Redesigning a minibinder for a Centruroides dynein light chain

The target, dynein light chain Tctex-type 1-like isoform X1 from Centruroides: MTYFQKELKNLGPEKTCVDTTRGTNWTNFDKDEIKPVIKDAIETVIGNNIYQQNMIDQWMSNIHKNILGQLIKLNKPLKYIVITVVVQRTGSGLHTTGSCYWDESTDGCCMVIWENDTIQCVSKVYVLGI

The starting binder, 69 residues long: MSKEKEEKEKEERIILNILIEIPIKSPDDDDEYYKLKFTFEVADEEEFEEIIIIVEEIIREILKKLKRK

Modelled complex:
Amino acid sequence: MTYFQKELKNLGPEKTCVDTTRGTNWTNFDKDEIKPVIKDAIETVIGNNIYQQNMIDQWMSNIHKNILGQLIKLNKPLKYIVITVVVQRTGSGLHTTGSCYWDESTDGCCMVIWENDTIQCVSKVYVLGI
Amino acid sequence: MSKEKEEKEKEERIILNILIEIPIKSPDDDDEYYKLKFTFEVADEEEFEEIIIIVEEIIREILKKLKRK
């Protein structure tokens, strides 16, 4: 058994927690610490609201304020790029929040895909060790 | 009926809303952020994917600049 083969076997049981372990080894942060911040920010701002084009800018701005406010409180020597994408969810139309469109393999990246009945939202945080 | 459905498809262009906030290096403790806001009309998943690819390339270039040296 080679060292490389041992590491491949450690990836096998990760199907249920795949995002958690891939995100923690390359930065001075923990995805388990950041993902709840993103999820809670989206839920608090959007929640059960129905898609309203005139509110989207305010909602995206408020989501980012919540995310950055919480991440800054961690007092780590880190900076953050935050991106939020919002689209209206159509009944038979475009499905825009699938993982096949979003690159999750970038080092220092943490992403949450969120939906309600009328809204699809994806927020990503890129962590910078500056 | 056919006309109404055709008009409905032409009007189903989805508005894609994107907000990106990027930290600016500041000499004081207050970080300033560039705020990039984009709005696109997309007709299908291919247009959506093309835009997301472009956006992620922009972010990668910004990351490259911020991480350098």
């Amino acid at each position: 058994m080679t060292y490389f083969q041992k590491e491949l076997k450690n990836l096998g049981p990760e199907k249920t927690c795949v995002d958690t372990t891939r995100g923690t080894n390359w930065t001075n942060f923990d995805k388990d610490e950041i993902k709840p911040v993103i999820k809670d920010a989206i839920e608090t701002v959007i929640g059960n609201n129905i898609y309203q084009q005139n509110m989207i800018d305010q909602w995206m701005s408020n989501i980012h304020k919540n995310i950055l406010g919480q991440l800054i409180k961690l007092n780590k020597p880190l900076k953050y790029i935050v991106i939020t994408v919002v689209v209206q969810r159509t009944g038979s139309g475009l499905h825009t929040t699938g993982s096949c469109y979003w690159d999750e393999s970038t080092d220092g990246c943490c992403m949450v895909i969120w939906e309600n009945d009328t809204i699809q939202c994806v927020s990503k945080v890129y962590v910078l060790g500056i | 009926m056919s006309k109404e459905k055709e008009e409905k498809e032409k009007e189903e262009r989805i508005i894609l809303n994107i907000l990106i906030e990027i930290p600016i290096k500041s000499p004081d403790d207050d970080d300033e952020y560039y705020k990039l806001k984009f709005t696109f009309e997309v007709a299908d998943e291919e247009e959506f994917e093309e835009i997301i690819i472009i956006v992620e390339e922009i972010i990668r270039e910004i990351l490259k600049k911020l991480k350098r040296k």

The site centres on a target strand running from Lys79 to Val87. The binder's first strand pairs with it, its second strand lies near the target helix carrying Asp57 and His64, and its own helix covers the target's Tyr101, Tyr126 and Leu128. All structures and outcomes here come from computation, and none from experiment. Each design is made from, and compared with, the best so far, called the reference.

1. What does Lys37Pro + Asp44Ser do? Computed binding holds steady. Proline gives up the second strand's salt bridge to target Asp57, and loop position 44 loses a faint contact with target Leu94. Neither interaction appears essential, and the starting binder remains the reference.

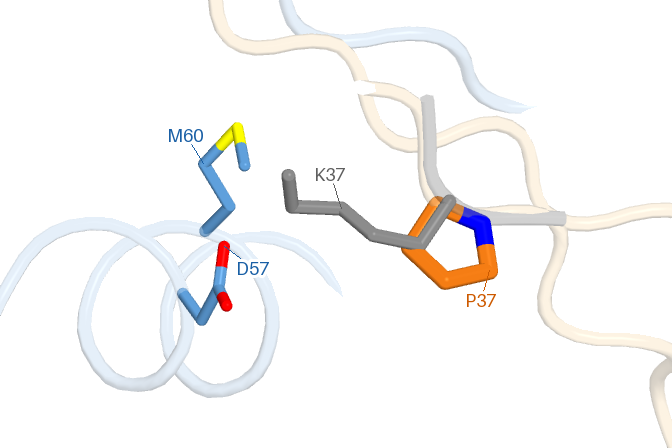
Lys37Pro beside target Asp57 and Met60, with the old side chain gray, the new one orange and target residues blue. In every panel, a dashed line is a polar contact in that particular model; the text follows the consensus of the predictions, so the two can differ.

2. How does Lys37Gln + Leu66Asn fare? About as well as the reference. Glutamine swaps the salt bridge for a hydrogen bond to target Asp57. Late in the binder's helix, asparagine still meets target Leu128, though binder Lys67 no longer does.

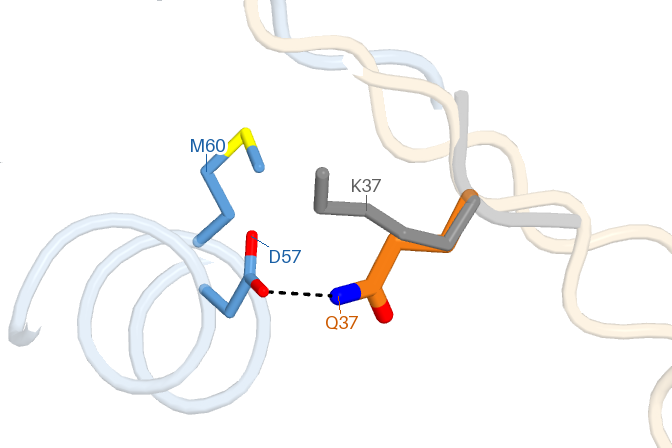
Lys37Gln with target Asp57 and Met60.

3. What comes of Asp44His + Glu56Gln? The modelled interface is no better or worse. In the binder's helix, Glu56 pairs with target Lys124 but sits near the like-charged Asp103. Neutral glutamine hydrogen-bonds to Lys124 instead, perhaps trading away attraction and repulsion together. Binder His44 finds no lasting partner.

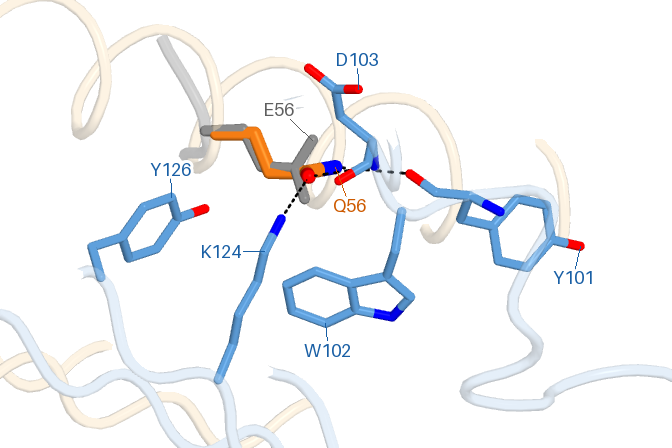
Glu56Gln near target Trp102, Asp103 and Lys124, with the old binder laid onto the new pose.

4. What happens with Ile20Trp + Ile59Trp? Computed binding goes down. The tryptophans, on the first strand and the helix, keep the isoleucines' partners: target Ile83 for both, and Tyr126 for position 59. But binder Ile18 loses Ile83, while binder Glu45 and Phe48 lose interactions with target Tyr101. The large rings may crowd this hydrophobic patch.

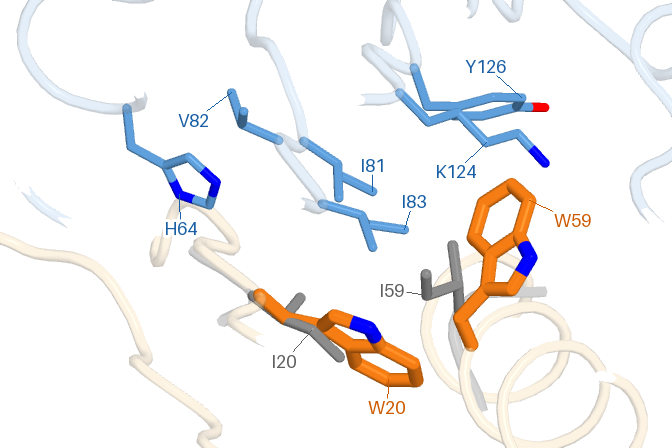
Ile59Trp and Ile20Trp around target Ile81, Ile83 and Tyr126.

5. And Leu19Phe + Phe48Ser? The prediction hardly moves. On the first strand, phenylalanine keeps target Met60 and His64 and adds Ser61. In the helix, the small serine loses target Tyr101, as does the hydrogen bond from binder Glu45. A gain could be masking a loss.

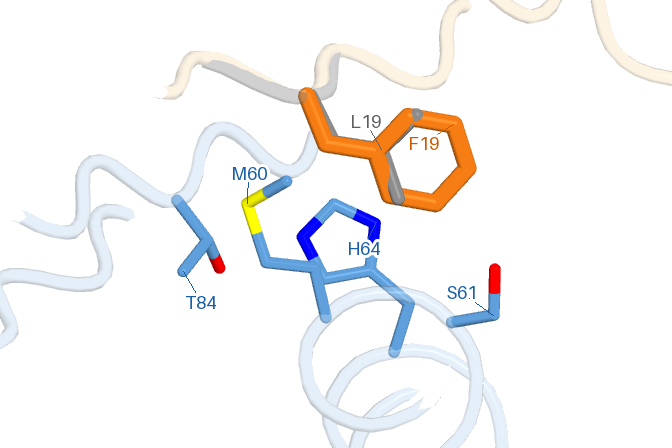
Leu19Phe with target Met60, Ser61 and His64.

6. Where does Leu19Met + Glu45Arg lead? To much the same computed binding. Flexible methionine covers the same target residues as phenylalanine did. Arginine, early in the binder's helix, keeps target Leu94 but drops the hydrogen bonds to Tyr101 and the His95 backbone, which therefore seem dispensable.

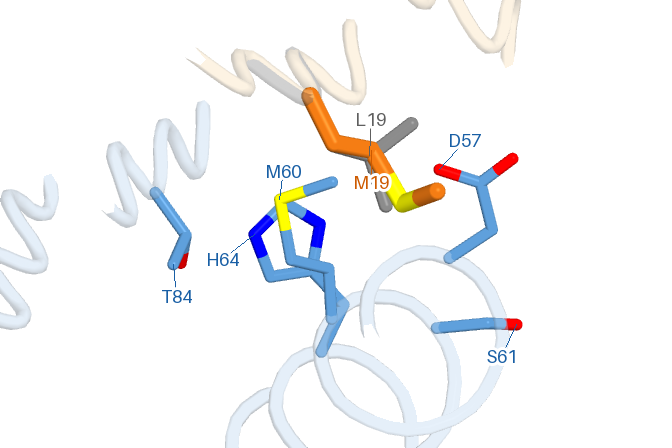
Leu19Met with target Met60, Ser61 and His64.

7. What is the effect of Ile14Leu + Lys37Pro? The modelled interface stays level. Leucine, similarly sized and hydrophobic, takes over the first strand's contact with target Leu94. Proline again removes the salt bridge to target Asp57 at no evident cost.

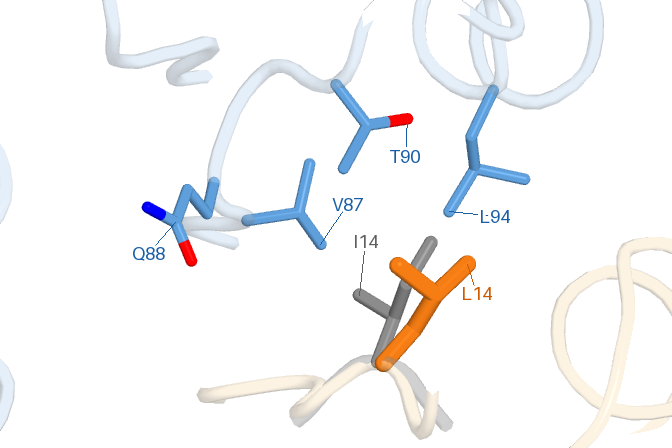
Ile14Leu near target Val87 and Leu94.

8. How about Asn17Trp + Pro23Arg, both on the first strand? Computed binding is essentially unchanged. Tryptophan keeps a hydrogen bond to target Tyr51 but loses asparagine's side-chain bonds to Gln53 and the Val86 backbone. Arginine reaches target Leu68 and Ile72 and, having the backbone NH that proline lacks, pairs with Tyr80. These changes may offset each other.

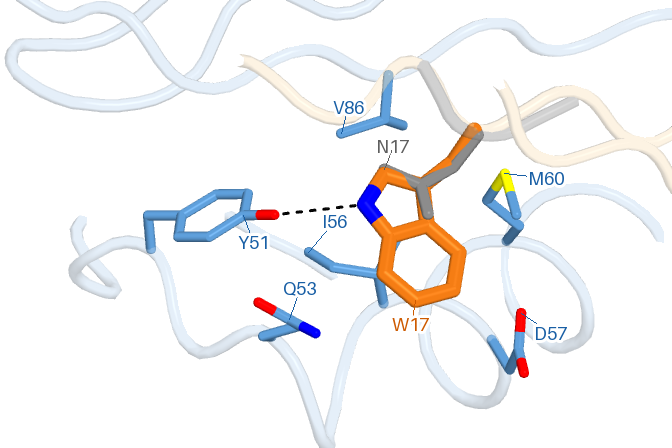
Asn17Trp among target Tyr51, Gln53, Ile56, Met60 and Val86.

9. What does Glu21Asp + Asp44Ser bring? No real change in the prediction. The shorter acid on the first strand still hydrogen-bonds to target His64, and binder Ser44 stays off the target. Elsewhere, binder Arg60 loses its salt bridge to target Asp103.

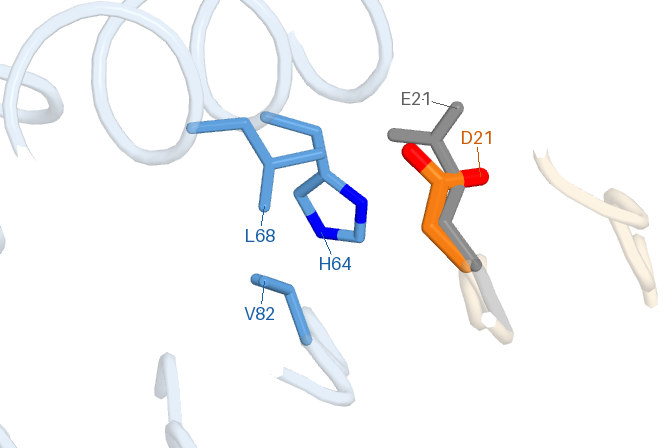
Glu21Asp with target His64, Leu68 and Val82.

10. How does Glu21Thr + Leu63Ile compare? The modelled interface improves, and this design becomes the reference. Threonine keeps the hydrogen bond to target His64 and the backbone pairing with Val82. In the helix, isoleucine keeps target Ile81, Tyr126 and Leu128. The contacts don't explain the gain; threonine's preference for strands may help, but either replacement could be responsible.

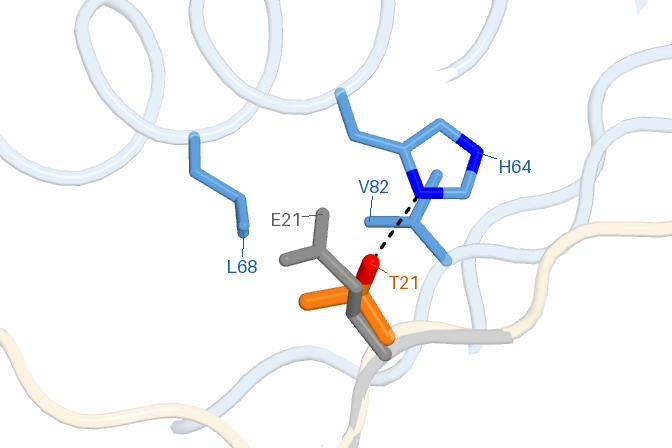
Glu21Thr with target His64, Leu68 and Val82.

11. What follows from Thr21Phe + Glu45Met? Computed binding matches the new reference. Phenylalanine trades the hydrogen bond to target His64 for ring contacts with His64 and Leu68. Methionine retains only target Leu94, while binder Glu49 picks up a hydrogen bond to target Tyr101, possibly compensating.

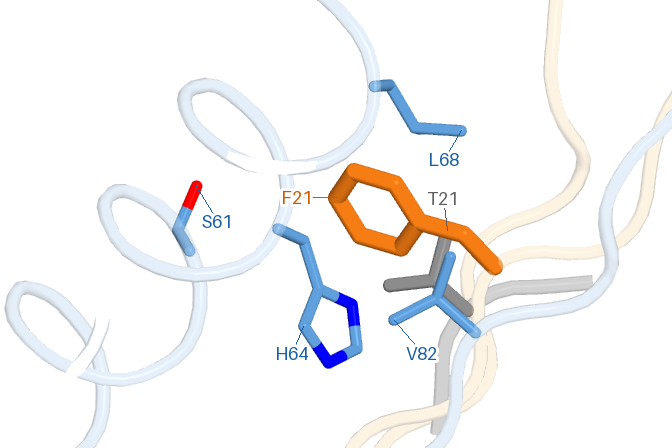
Thr21Phe with target His64 and Leu68.

12. What about Ile20Trp + Phe48Asn? The modelled interface deteriorates. Asparagine exchanges contacts with target Thr96 and Tyr101 for a hydrogen bond to Thr97. Tryptophan stays on target Ile83, but binder Ile18 loses that residue, as in design 4. The recurrence points to Trp20, although it is never tested alone.

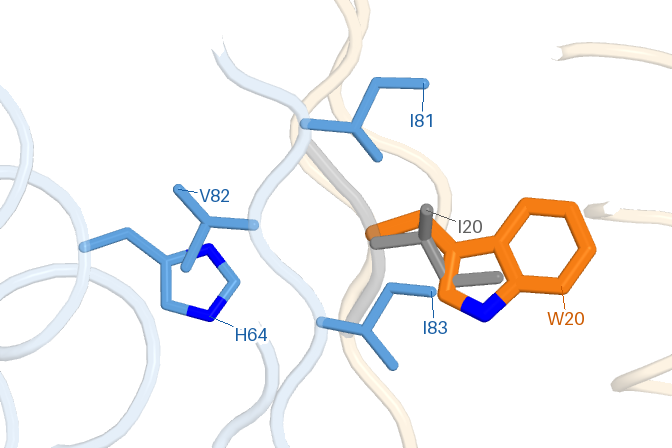
Ile20Trp with target Ile81, Val82 and Ile83.

13. What does Ile15Val + Lys35Glu change? Very little in computed binding. The shorter valine on the first strand only grazes target Gln53, and neighbouring binder Leu16 loses target Val87. On the second strand, glutamate hydrogen-bonds to target Ser61 as lysine does, since a hydroxyl can partner either charge.

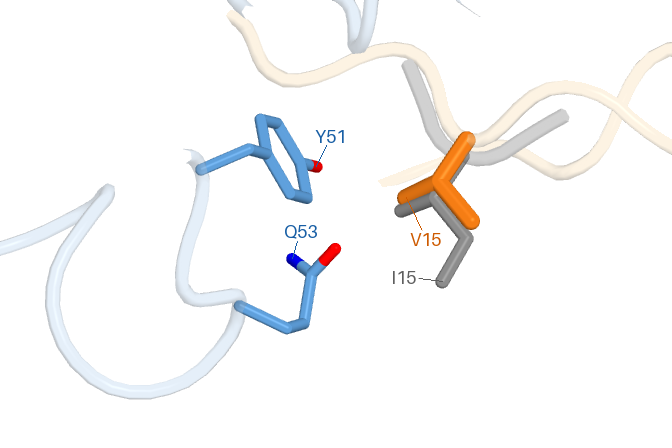
Ile15Val near target Tyr51 and Gln53.

14. How does Leu19Gln + Phe48His turn out? Level with the reference. Glutamine keeps target Met60 and replaces the His64 contact with hydrogen bonds to Ser61 and the Asp57 backbone, so polar groups seem to fit here too. Histidine leaves target Thr96 and Tyr101 for Leu94.

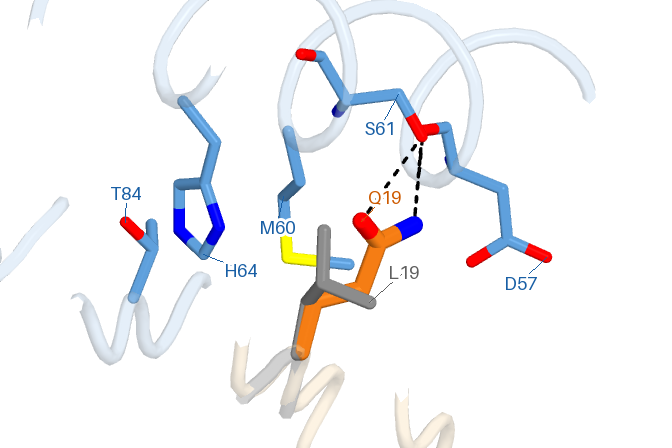
Leu19Gln with target Asp57, Met60 and Ser61.

15. And Ile15Pro + Ile18Lys? Computed binding falls sharply, and the binder can no longer be placed reliably. In the reference, Ile15 rests on target Gln53, and Ile18 on target Ile83 and Val85. Proline can disrupt a strand, and lysine would put a charge against hydrophobic side chains; either or both could be the cause.

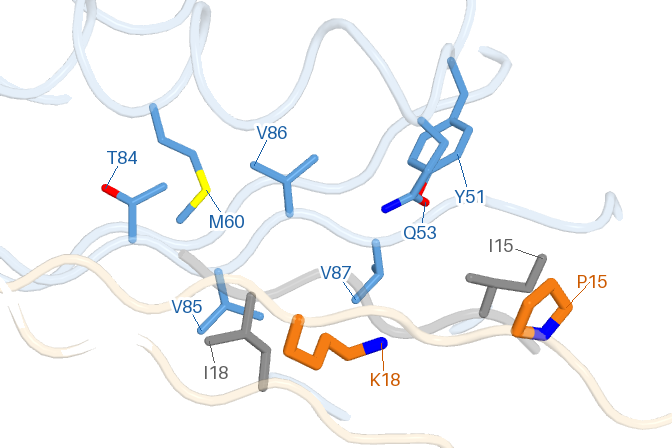
Ile18Lys and Ile15Pro with target Gln53, Thr84 and Val85.

16. What results from Tyr33Phe + Lys35Glu on the second strand? The modelled interface is comparable. Phenylalanine still lies against target Leu68, suggesting that this contact needs no hydroxyl. This time glutamate only brushes target Ser61.

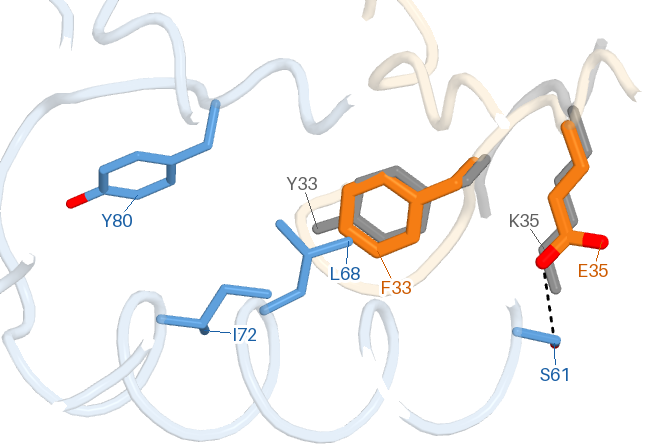
Tyr33Phe and Lys35Glu with target Ser61 and Leu68.

17. What does Pro23Tyr + Lys25Asn do? Computed binding goes up, making this the reference. Where proline rests on target Lys79, Tyr80 and Ile81, tyrosine meets Leu68, Ile72 and Tyr80 and adds a backbone hydrogen bond to Tyr80. Loop residue Asn25 reaches target Pro77, which lysine does not. Binder Ile24 and Leu66 gain target Lys79, and binder Ile62 gains target Ile81. Arg23 made the same backbone bond in design 8 without a net gain, so the ring or Asn25 may also matter.

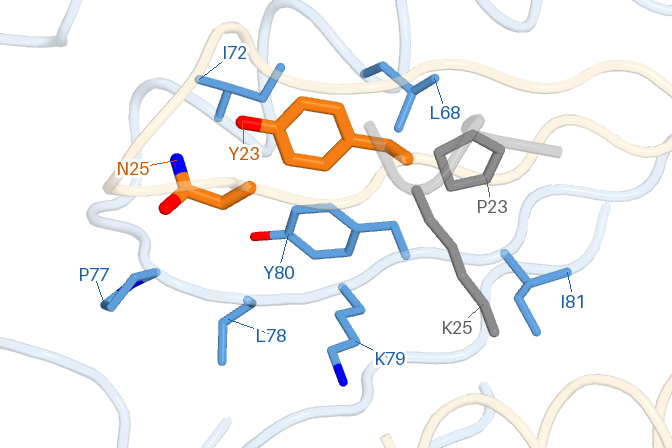
Pro23Tyr and Lys25Asn with target Leu68, Ile72, Pro77 and Tyr80.

18. What happens with Tyr34Phe + Leu66Ala? The modelled interface deteriorates. Binder position 34 has no steady target partner either way, though neighbouring Tyr33 loses target Leu68. Alanine largely abandons leucine's contacts with target Lys79, Ile81 and Leu128, the likelier cause. Asparagine was tolerated here in design 2, but it is larger than alanine, and Leu66 then met only Leu128.

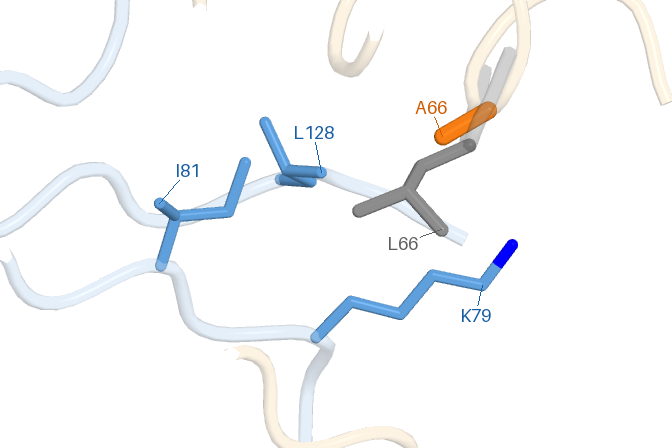
Leu66Ala with target Lys79, Ile81 and Leu128.

19. Where does Leu19Tyr + Lys35Asp leave things? Computed binding stays about the same. Tyrosine preserves leucine's contacts with target Met60, Ser61 and His64, while the short aspartate loses the hydrogen bond to Ser61. The reference stands.

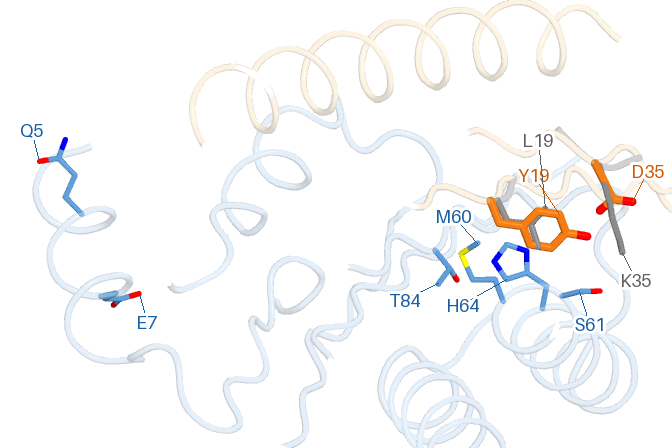
Leu19Tyr and Lys35Asp with target Met60, Ser61 and His64.

The best design overall is design 17, which carries Glu21Thr + Pro23Tyr + Lys25Asn + Leu63Ile and has a confidently predicted interface that improves on the start: MSKEKEEKEKEERIILNILITIYINSPDDDDEYYKLKFTFEVADEEEFEEIIIIVEEIIREIIKKLKRK

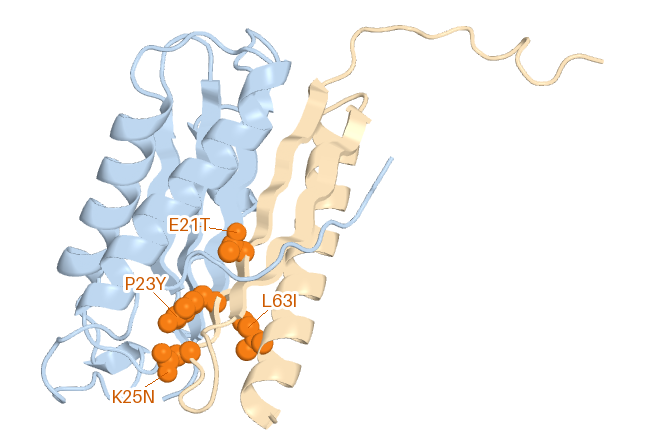
The final complex, with the target pale blue, the binder pale orange and side chains that differ from the start as orange spheres.

The predictions favor a binder strand whose positions 17, 19, 21 and 23 pair with the backbone of target Val86, Thr84, Val82 and Tyr80. Beside that pairing, they favor aliphatic side chains over target Ile81, Ile83, Val85, Tyr126 and Leu128, supplied by binder isoleucines 18, 20, 22, 59, 62 and 63 and by Leu66. The best design also sets threonine at 21 against target His64, tyrosine at 23 against target Leu68 and Ile72, and asparagine at 25 against target Pro77.

There is more freedom at binder position 19, which accepts aliphatic, aromatic and amide side chains, and at 35, 37, 44 and 45, where no particular charge seems required. Since replacements come in pairs, the cautions are inferences: avoid tryptophan at 20, perhaps also at 59, proline at 15 together with lysine at 18, and a side chain as small as alanine at 66.